Scientist: How does the starting minibinder sit on its target, a CRM domain-containing protein from an Opitutae bacterium?

Target sequence: MSYTLTGKDRGRLKSLAKTRPVDLKVGKKGITDNLLSEIRRLIENEPLLKLRLSPDKSLRLEQISELEGKLPVSLIAMVGKTASFLKLDP

Starting binder: SKAKLMALAKSLRKLIRKIVIKFYKKQKAKGGVDPKKAKKLKKKLLKKVDKRIKKFKKKNPKVSDKILKNVRGLMTFYIDIDLDAILSNDD

Backbone model:
Amino acid sequence: MSYTLTGKDRGRLKSLAKTRPVDLKVGKKGITDNLLSEIRRLIENEPLLKLRLSPDKSLRLEQISELEGKLPVSLIAMVGKTASFLKLDP
Amino acid sequence: SKAKLMALAKSLRKLIRKIVIKFYKKQKAKGGVDPKKAKKLKKKLLKKVDKRIKKFKKKNPKVSDKILKNVRGLMTFYIDIDLDAILSNDD
């Protein structure tokens, strides 16, 4: 988590998330261990992650909460059914 | 200390997320999210954030006010993201 993140940084990150292609889609089985392993691999050297989540908004919000709890990431943008996350450095 | 600041930010993020999701579920059960109530929730969340930052400063008086202002700005950012998400119309 970058606690030094400024308003300018937040705006820039939202803009970058807008143009980034979706990295992975969360399927019918939801947040599986296999999906988490794939995400961990993707964020090893990449600071941004964009996921297509459930079309059901209630489930989508729960999926975001689960992802933030199980992975070192934080939500920085939502556009429709996609959510973009920033990798948190330890 | 850097570790304590990261723990503060992480705990504040969890608090915001939990409260917003709970609010969304209650509003959805009533037919949808009322923007006026969401605006009131934002004010309430910021008060909770300010209270915890004030308590953190008392325990860590050497931490600069500039850093804590940035933490507050980051929490405002998270509150806005979460509230925009629940207010959006994406069936």

Colleague: The binder's first helix lies along a target helix, placing Arg17, Ile21 and Tyr24 against the target's stretch from Lys57 to Ser65. Its third helix rests Phe77, Ile81 and Ala85 on the target strand running from Leu75 to Met78, and Asp90 in its tail pairs with target Lys57 and Arg60. All structures and outcomes here are computed and would need confirming by experiment. Each round starts from the best design so far, the baseline.

Scientist: Is the binder's Ala9 to Gln variant better, worse or the same as the starting design?

Colleague: Worse, by prediction. Ala9, in the first helix, has no steady partner, whereas glutamine reaches target Tyr3. Binder Arg17 also trades packing against target Ser65 for a hydrogen bond to it. Neither change clearly explains the loss.

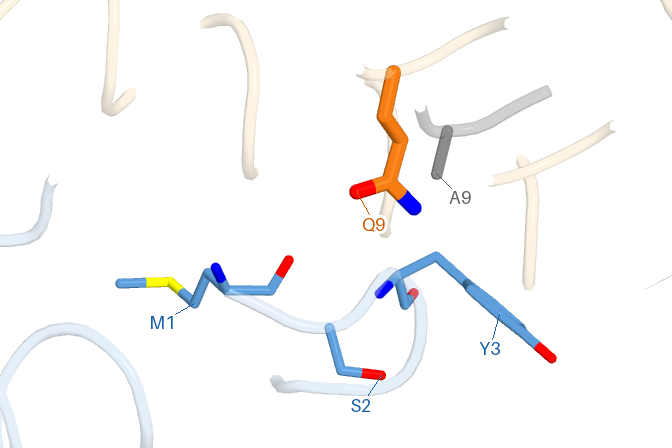
Ala9 to Gln, with the old side chain gray, the new one orange, and target Met1, Ser2 and Tyr3 blue. Dashes in these pictures mark polar contacts in a single prediction; the text goes by what most predictions agree on, which may be fewer bonds.

Scientist: What happens to binding with Ile86 to Leu?

Colleague: It is predicted to drop sharply. Ile86, late in the third helix, makes a backbone hydrogen bond to target Lys57. With leucine, the binder cannot be placed reliably, so there are no contacts to explain why such a modest change in shape costs so much.

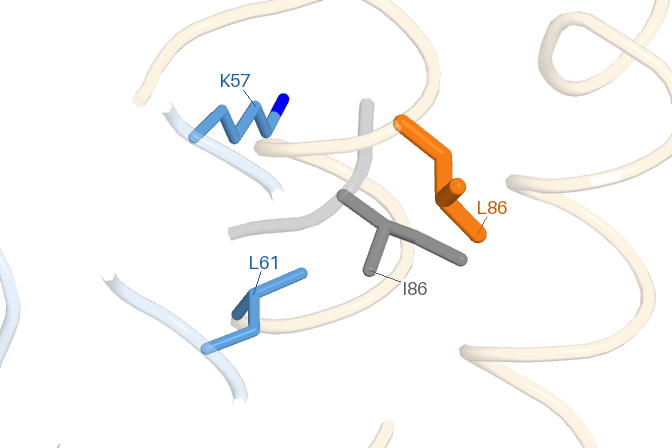
Ile86 to Leu, overlaid on the earlier design's pose, with target Lys57 and Leu61.

Scientist: Do Lys30 to Leu and Tyr78 to Asn together make the binder stick better?

Colleague: Yes, predicted binding improves, and both enter the baseline. Position 30, in the first helix, has no lasting contact either way. In the third helix, Tyr78 grazes target Ser74 and Leu75, while the smaller asparagine grazes only Leu75. Binder Asp91 gains a hydrogen bond to the backbone of target Lys57, which may help, but neither substitution can be credited alone.

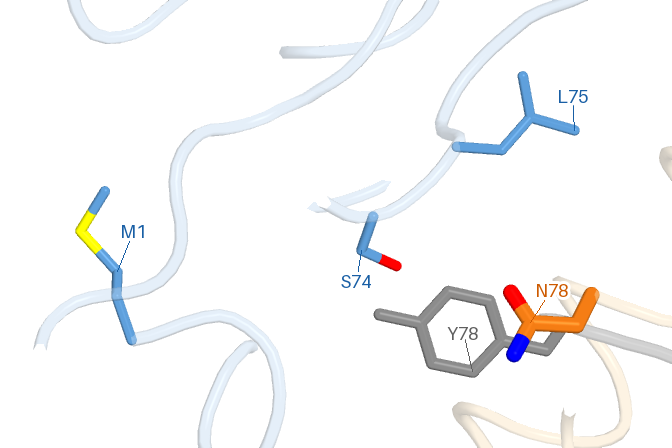
Tyr78 to Asn beside target Met1, Ser74 and Leu75.

Scientist: Is Lys2 to Arg expected to keep, gain or lose binding?

Colleague: It is expected to keep it, so the baseline stands. Lys2, at the start of the first helix, brushes target Pro90. Arginine retains the positive charge and also reaches target Tyr3 and Asp89, but only glancingly.

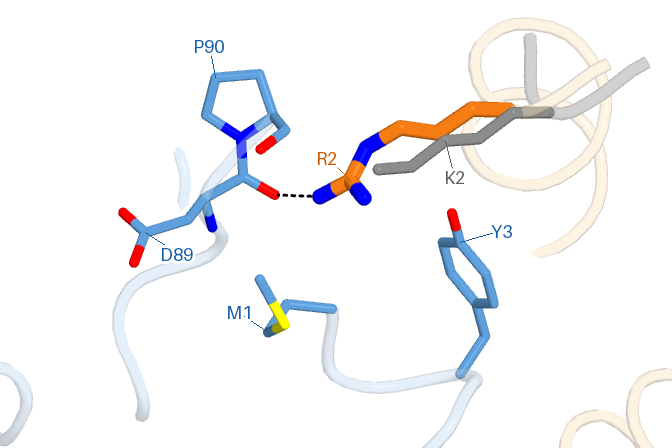
Lys2 to Arg near target Tyr3, Asp89 and Pro90.

Scientist: Where does Arg17 to Leu land relative to the baseline?

Colleague: Above it in the predictions, and it is carried forward. Arginine lies against target Ile64, hydrogen bonds to Ser65 and forms a salt bridge with Glu68. Leucine gives up the polar links and rests on Ile64 and Ser65, suggesting that this part of the target helix prefers nonpolar cover to a flexible, charged chain. Elsewhere, binder Asn78 gains a hydrogen bond to the backbone of target Leu75, while binder Asp91 lets go of target Lys57.

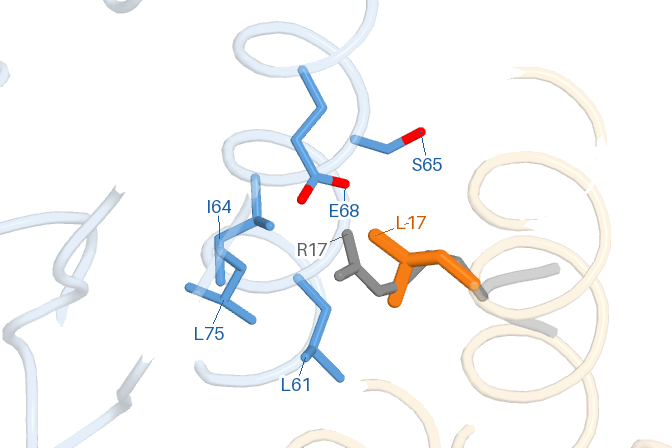
Arg17 to Leu facing target Ile64, Ser65 and Glu68.

Scientist: How do Lys2 to Arg, Asn70 to Glu and Leu74 to Asn alter recognition of the target?

Colleague: Modelled recognition is essentially unchanged, so none is kept. Position 2 stays peripheral. In the third helix, Glu70 makes only faint contacts where asparagine leans on target Thr4. Leu74 lies against target Met1 and Arg10, whereas Asn74 stays against Arg10 and hydrogen bonds to it and to the backbone of target Tyr3 and Leu5. Those bonds may only repay the lost packing and the cost of shedding water.

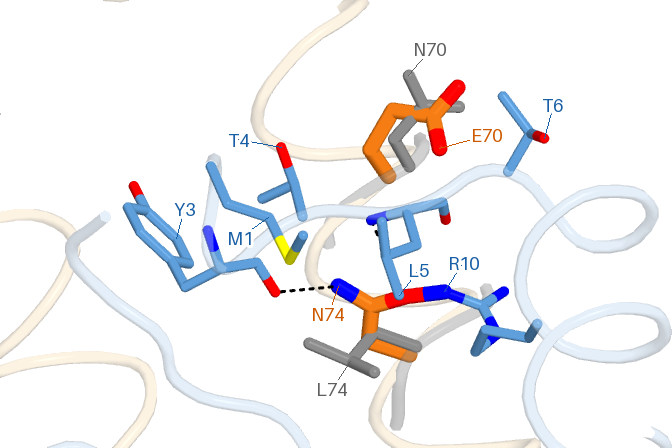
Leu74 to Asn and Asn70 to Glu, with target Tyr3, Thr4, Leu5 and Arg10.

Scientist: With just Lys2 to Arg and Leu74 to Asn, is binding better, worse or the same?

Colleague: Predicted to be about the same. Arg2 skims target Pro90. Asn74 hydrogen bonds to target Arg10 and the backbone of Ser2 and Tyr3, and binder Asn78 also bonds to Arg10. Again, exchanging leucine's nonpolar contact for polar ones brings no evident benefit, and the baseline holds.

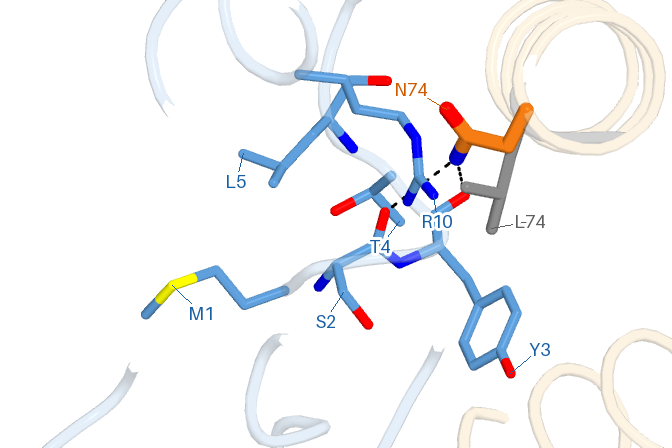
Leu74 to Asn among target Met1, Ser2, Tyr3 and Arg10.

Scientist: What happens with Lys2 to Arg alone on this baseline?

Colleague: Computed binding stays put. Lysine lightly touches target Tyr3 and Pro90, and arginine adds only a passing contact with target Met1. This edge of the interface seems indifferent between them, and lysine remains.

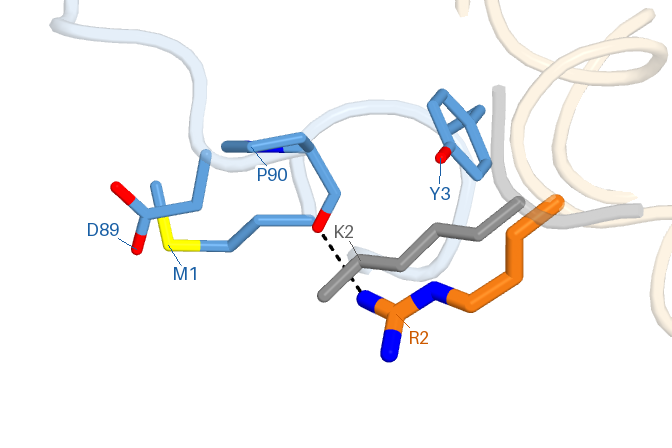
Lys2 to Arg beside target Met1, Tyr3 and Pro90.

Scientist: Does combining Leu30 to Ala, Asn70 to Glu and Asn78 to Tyr make it stick better?

Colleague: No, predicted binding stays roughly where it is, as does the baseline. Position 30 still has no steady partner, and Glu70 loses the packing against target Thr4. Tyr78 replaces asparagine's hydrogen bond to the backbone of target Leu75 with one to target Ser74, possibly an even trade. The contacts do not explain why giving up Leu30 and Asn78, which came in with a gain, costs nothing here.

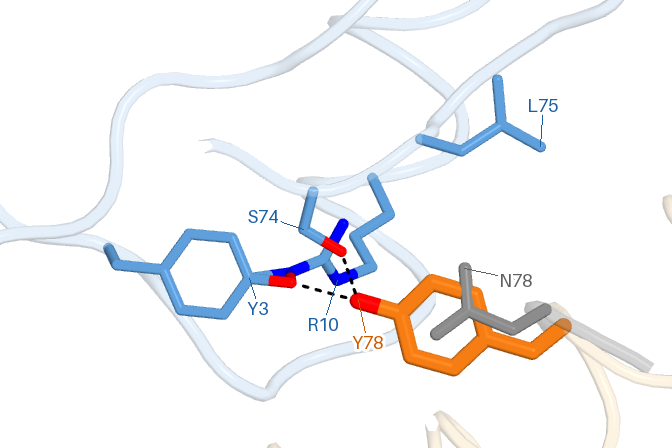
Asn78 to Tyr with target Arg10, Ser74 and Leu75.

Scientist: Should binder Leu5 to Lys keep, gain or lose binding?

Colleague: It is expected to lose a great deal. This first-helix leucine sits against target Tyr3, and with lysine no dependable bound arrangement emerges. A charge may be unwelcome at this nonpolar contact, though there are no new contacts to check that against.

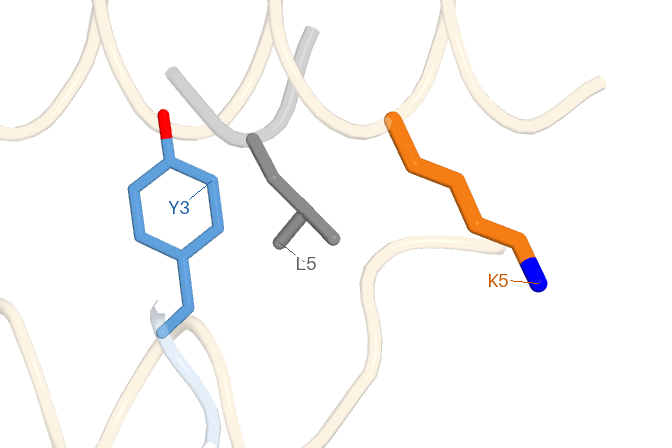
Binder Leu5 to Lys, overlaid on the earlier design's pose, with target Tyr3.

Scientist: Where does Lys2 to Pro land?

Colleague: On par in the predictions, so it is not adopted. Lysine brushes target Tyr3 and Pro90, and proline only the latter. Proline often disrupts helices, but is probably tolerated here because it falls in the first turn.

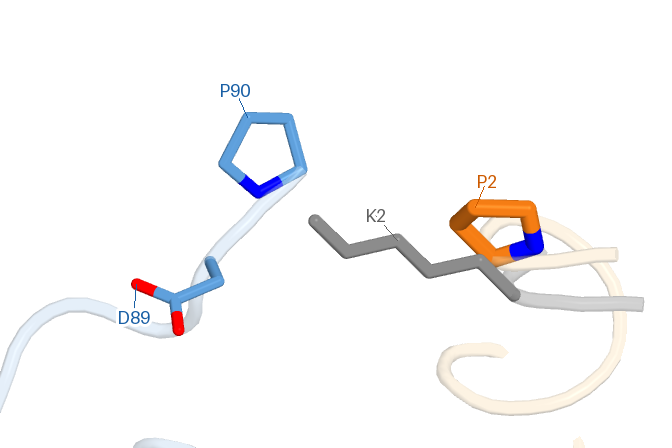
Lys2 to Pro near target Asp89 and Pro90.

Scientist: How do binder Leu5 to Ile, Val71 to Leu and Ile81 to Trp alter recognition?

Colleague: Modelled recognition worsens greatly. Position 5 loses its hold on target Tyr3, while position 71, in the third helix, keeps contact with that ring. Ile81 nestles against target Leu75, Ile76 and Met78, but tryptophan meets target Lys14 and Ala77 instead. It may be too bulky for isoleucine's seat on the strand, although this round cannot single out one substitution.

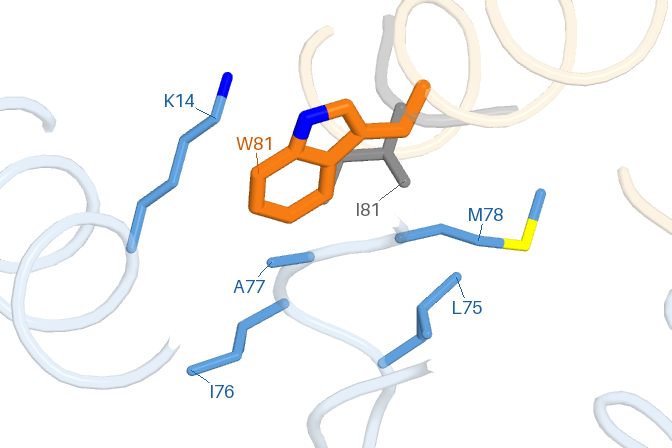
Ile81 to Trp with target Lys14 and Leu75 through Met78.

Scientist: Is Lys25 to Glu better, worse or the same?

Colleague: About the same, as computed, and lysine stays. Reversing this first-helix charge removes a salt bridge with target Glu62 and leaves a faint touch on Ser58. Meanwhile, binder Asn70 bonds to the backbone of target Tyr3, and binder Asp91 settles against target Lys57. Either these compensate, or the bridge contributes little, as is common where water competes.

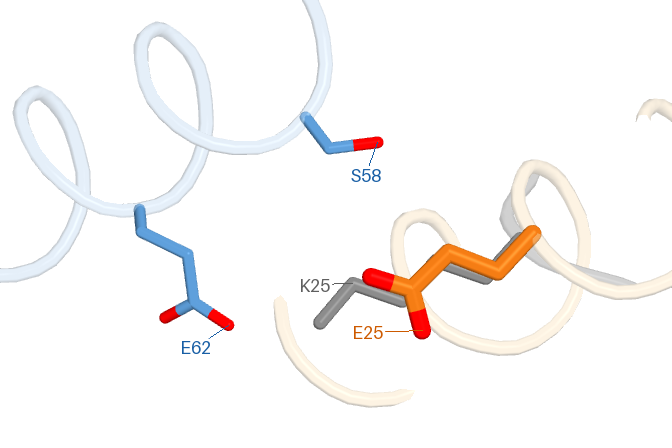
Lys25 to Glu opposite target Ser58 and Glu62.

Scientist: What happens to binding with Leu17 to Met and Asn78 to Gly?

Colleague: It is predicted to hold level, so neither is retained. Methionine covers target Ile64 and Ser65 as leucine does, and extends to Leu61, consistent with a patch that suits nonpolar chains. Glycine loses the hydrogen bond to target Leu75, while binder Ile81 adds contact with target Ala77. Gains and losses could be cancelling.

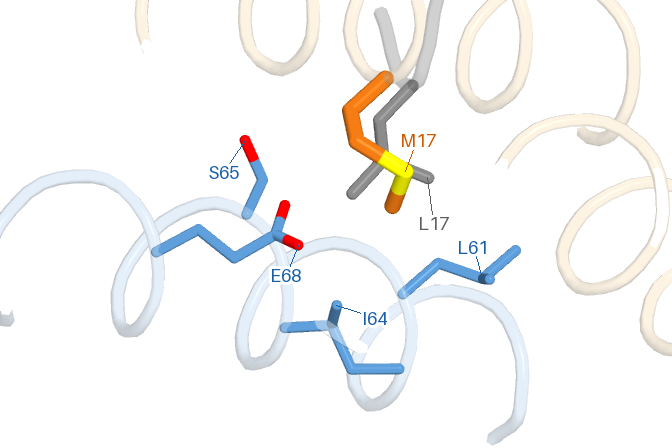
Leu17 to Met facing target Leu61, Ile64 and Ser65.

Scientist: Do Ile86 to Val and Asp90 to His make the binder stick better?

Colleague: No, computed binding hardly moves, and the baseline is unchanged. Valine, like isoleucine, just grazes target Lys57 and Leu61. Histidine forfeits aspartate's salt bridges with target Lys57 and Arg60 and merely skims Gly80, while binder Leu74 picks up target Ser2. Those bridges appear dispensable, at least in this combination.

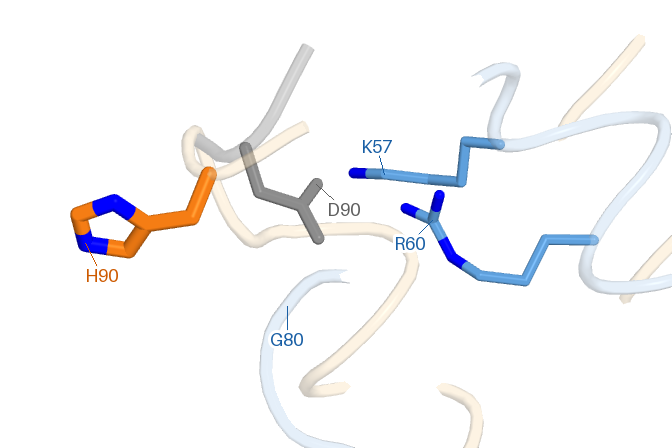
Asp90 to His with target Lys57, Arg60 and Gly80.

Scientist: With binder Leu5 to Val, Leu74 to Asn and Asp82 to Leu, is binding kept, gained or lost?

Colleague: A gain is predicted, and all three join the baseline. Valine preserves the packing against target Tyr3, and Asn74 hydrogen bonds to target Arg10 in place of leucine's packing. In the third helix, Asp82 scarcely reaches target Leu75, whereas leucine sits against it. Binder Ile81 adds target Ala77, binder Asp91 meets target Lys57, binder Arg13 shifts its packing from target Glu68 to Ser74, and binder Asn78 loses its bond to target Leu75.

Replacing a charge with a nonpolar chain beside Leu75 is a plausible cause, since earlier rounds with Asn74 come out level, but no variant isolates it.

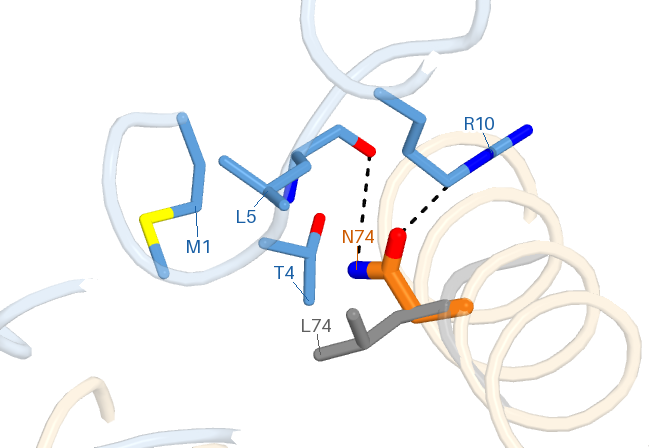
Leu74 to Asn beside target Met1, Thr4, Leu5 and Arg10.

Scientist: Where does Phe77 to Tyr land against that baseline?

Colleague: On par, by prediction, so phenylalanine stays. Both rings lie against target Arg10, Lys14 and Ile76. Tyrosine adds a hydrogen bond to the Ile76 backbone, and binder Met6 gains contact with target Asp89. The shared ring packing probably matters more than the added hydroxyl.

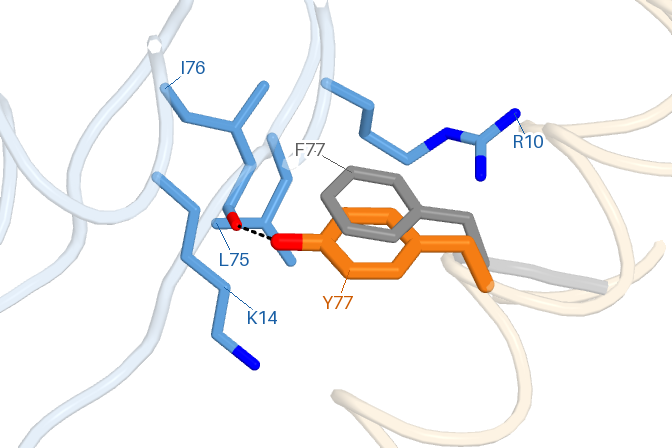
Phe77 to Tyr among target Arg10, Lys14 and Ile76.

Scientist: How does Ile86 to Met alter recognition?

Colleague: Modelled recognition is much the same, and isoleucine remains. It lightly touches target Lys57 and Leu61, while Met86 makes a backbone hydrogen bond to Lys57, which requires no particular side chain. With methionine and valine tolerated on later baselines, leucine's large loss in the starting design remains unexplained.

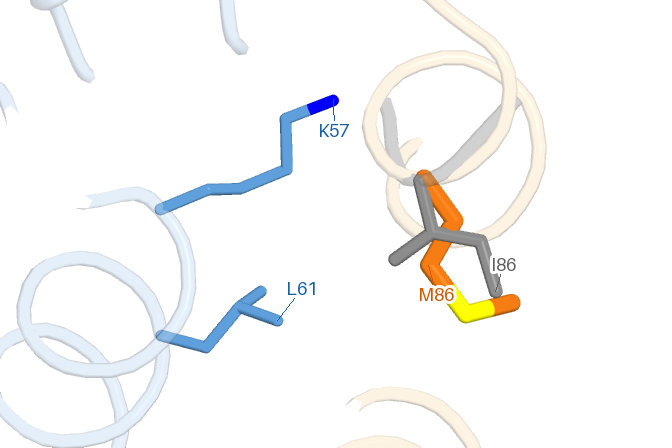
Ile86 to Met near target Lys57 and Leu61.

Scientist: Which design is best overall?

Colleague: The one carrying Leu5 to Val, Arg17 to Leu, Lys30 to Leu, Leu74 to Asn, Tyr78 to Asn and Asp82 to Leu. It is predicted to bind far better than the start, with a confidently modelled interface.

Its sequence: SKAKVMALAKSLRKLILKIVIKFYKKQKALGGVDPKKAKKLKKKLLKKVDKRIKKFKKKNPKVSDKILKNVRGNMTFNIDILLDAILSNDD

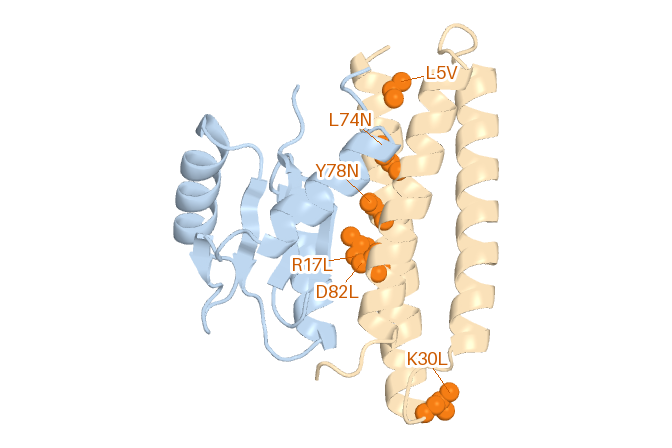
The whole final complex, with the target pale blue, the binder pale orange and side chains that differ from the start as orange spheres.

Scientist: What does this target want from a binder?

Colleague: The predictions favor nonpolar packing on two surfaces. Along the target helix, that means binder Ile21, Tyr24 and leucine or perhaps methionine at 17, where leucine gives the one gain traced to a single substitution. Over the target strand, it means an aromatic ring at binder position 77, Ile81, Ala85 and probably Leu82. Position 5 suits leucine or valine against target Tyr3. Binder positions 21, 24 and 85 are never varied, so their roles rest on contacts alone.

Around these patches, binder Arg13, Lys25 and Lys28 meet target acids, binder Asn74 meets target Arg10, and the acidic tail meets target Lys57 and Arg60. Yet extra hydrogen bonds often bring no predicted gain, and losing the salt bridges at binder position 25 or 90 is tolerated. The predictions argue against lysine at 5, glutamine at 9, leucine at 86, and the combination of Ile5, Leu71 and Trp81.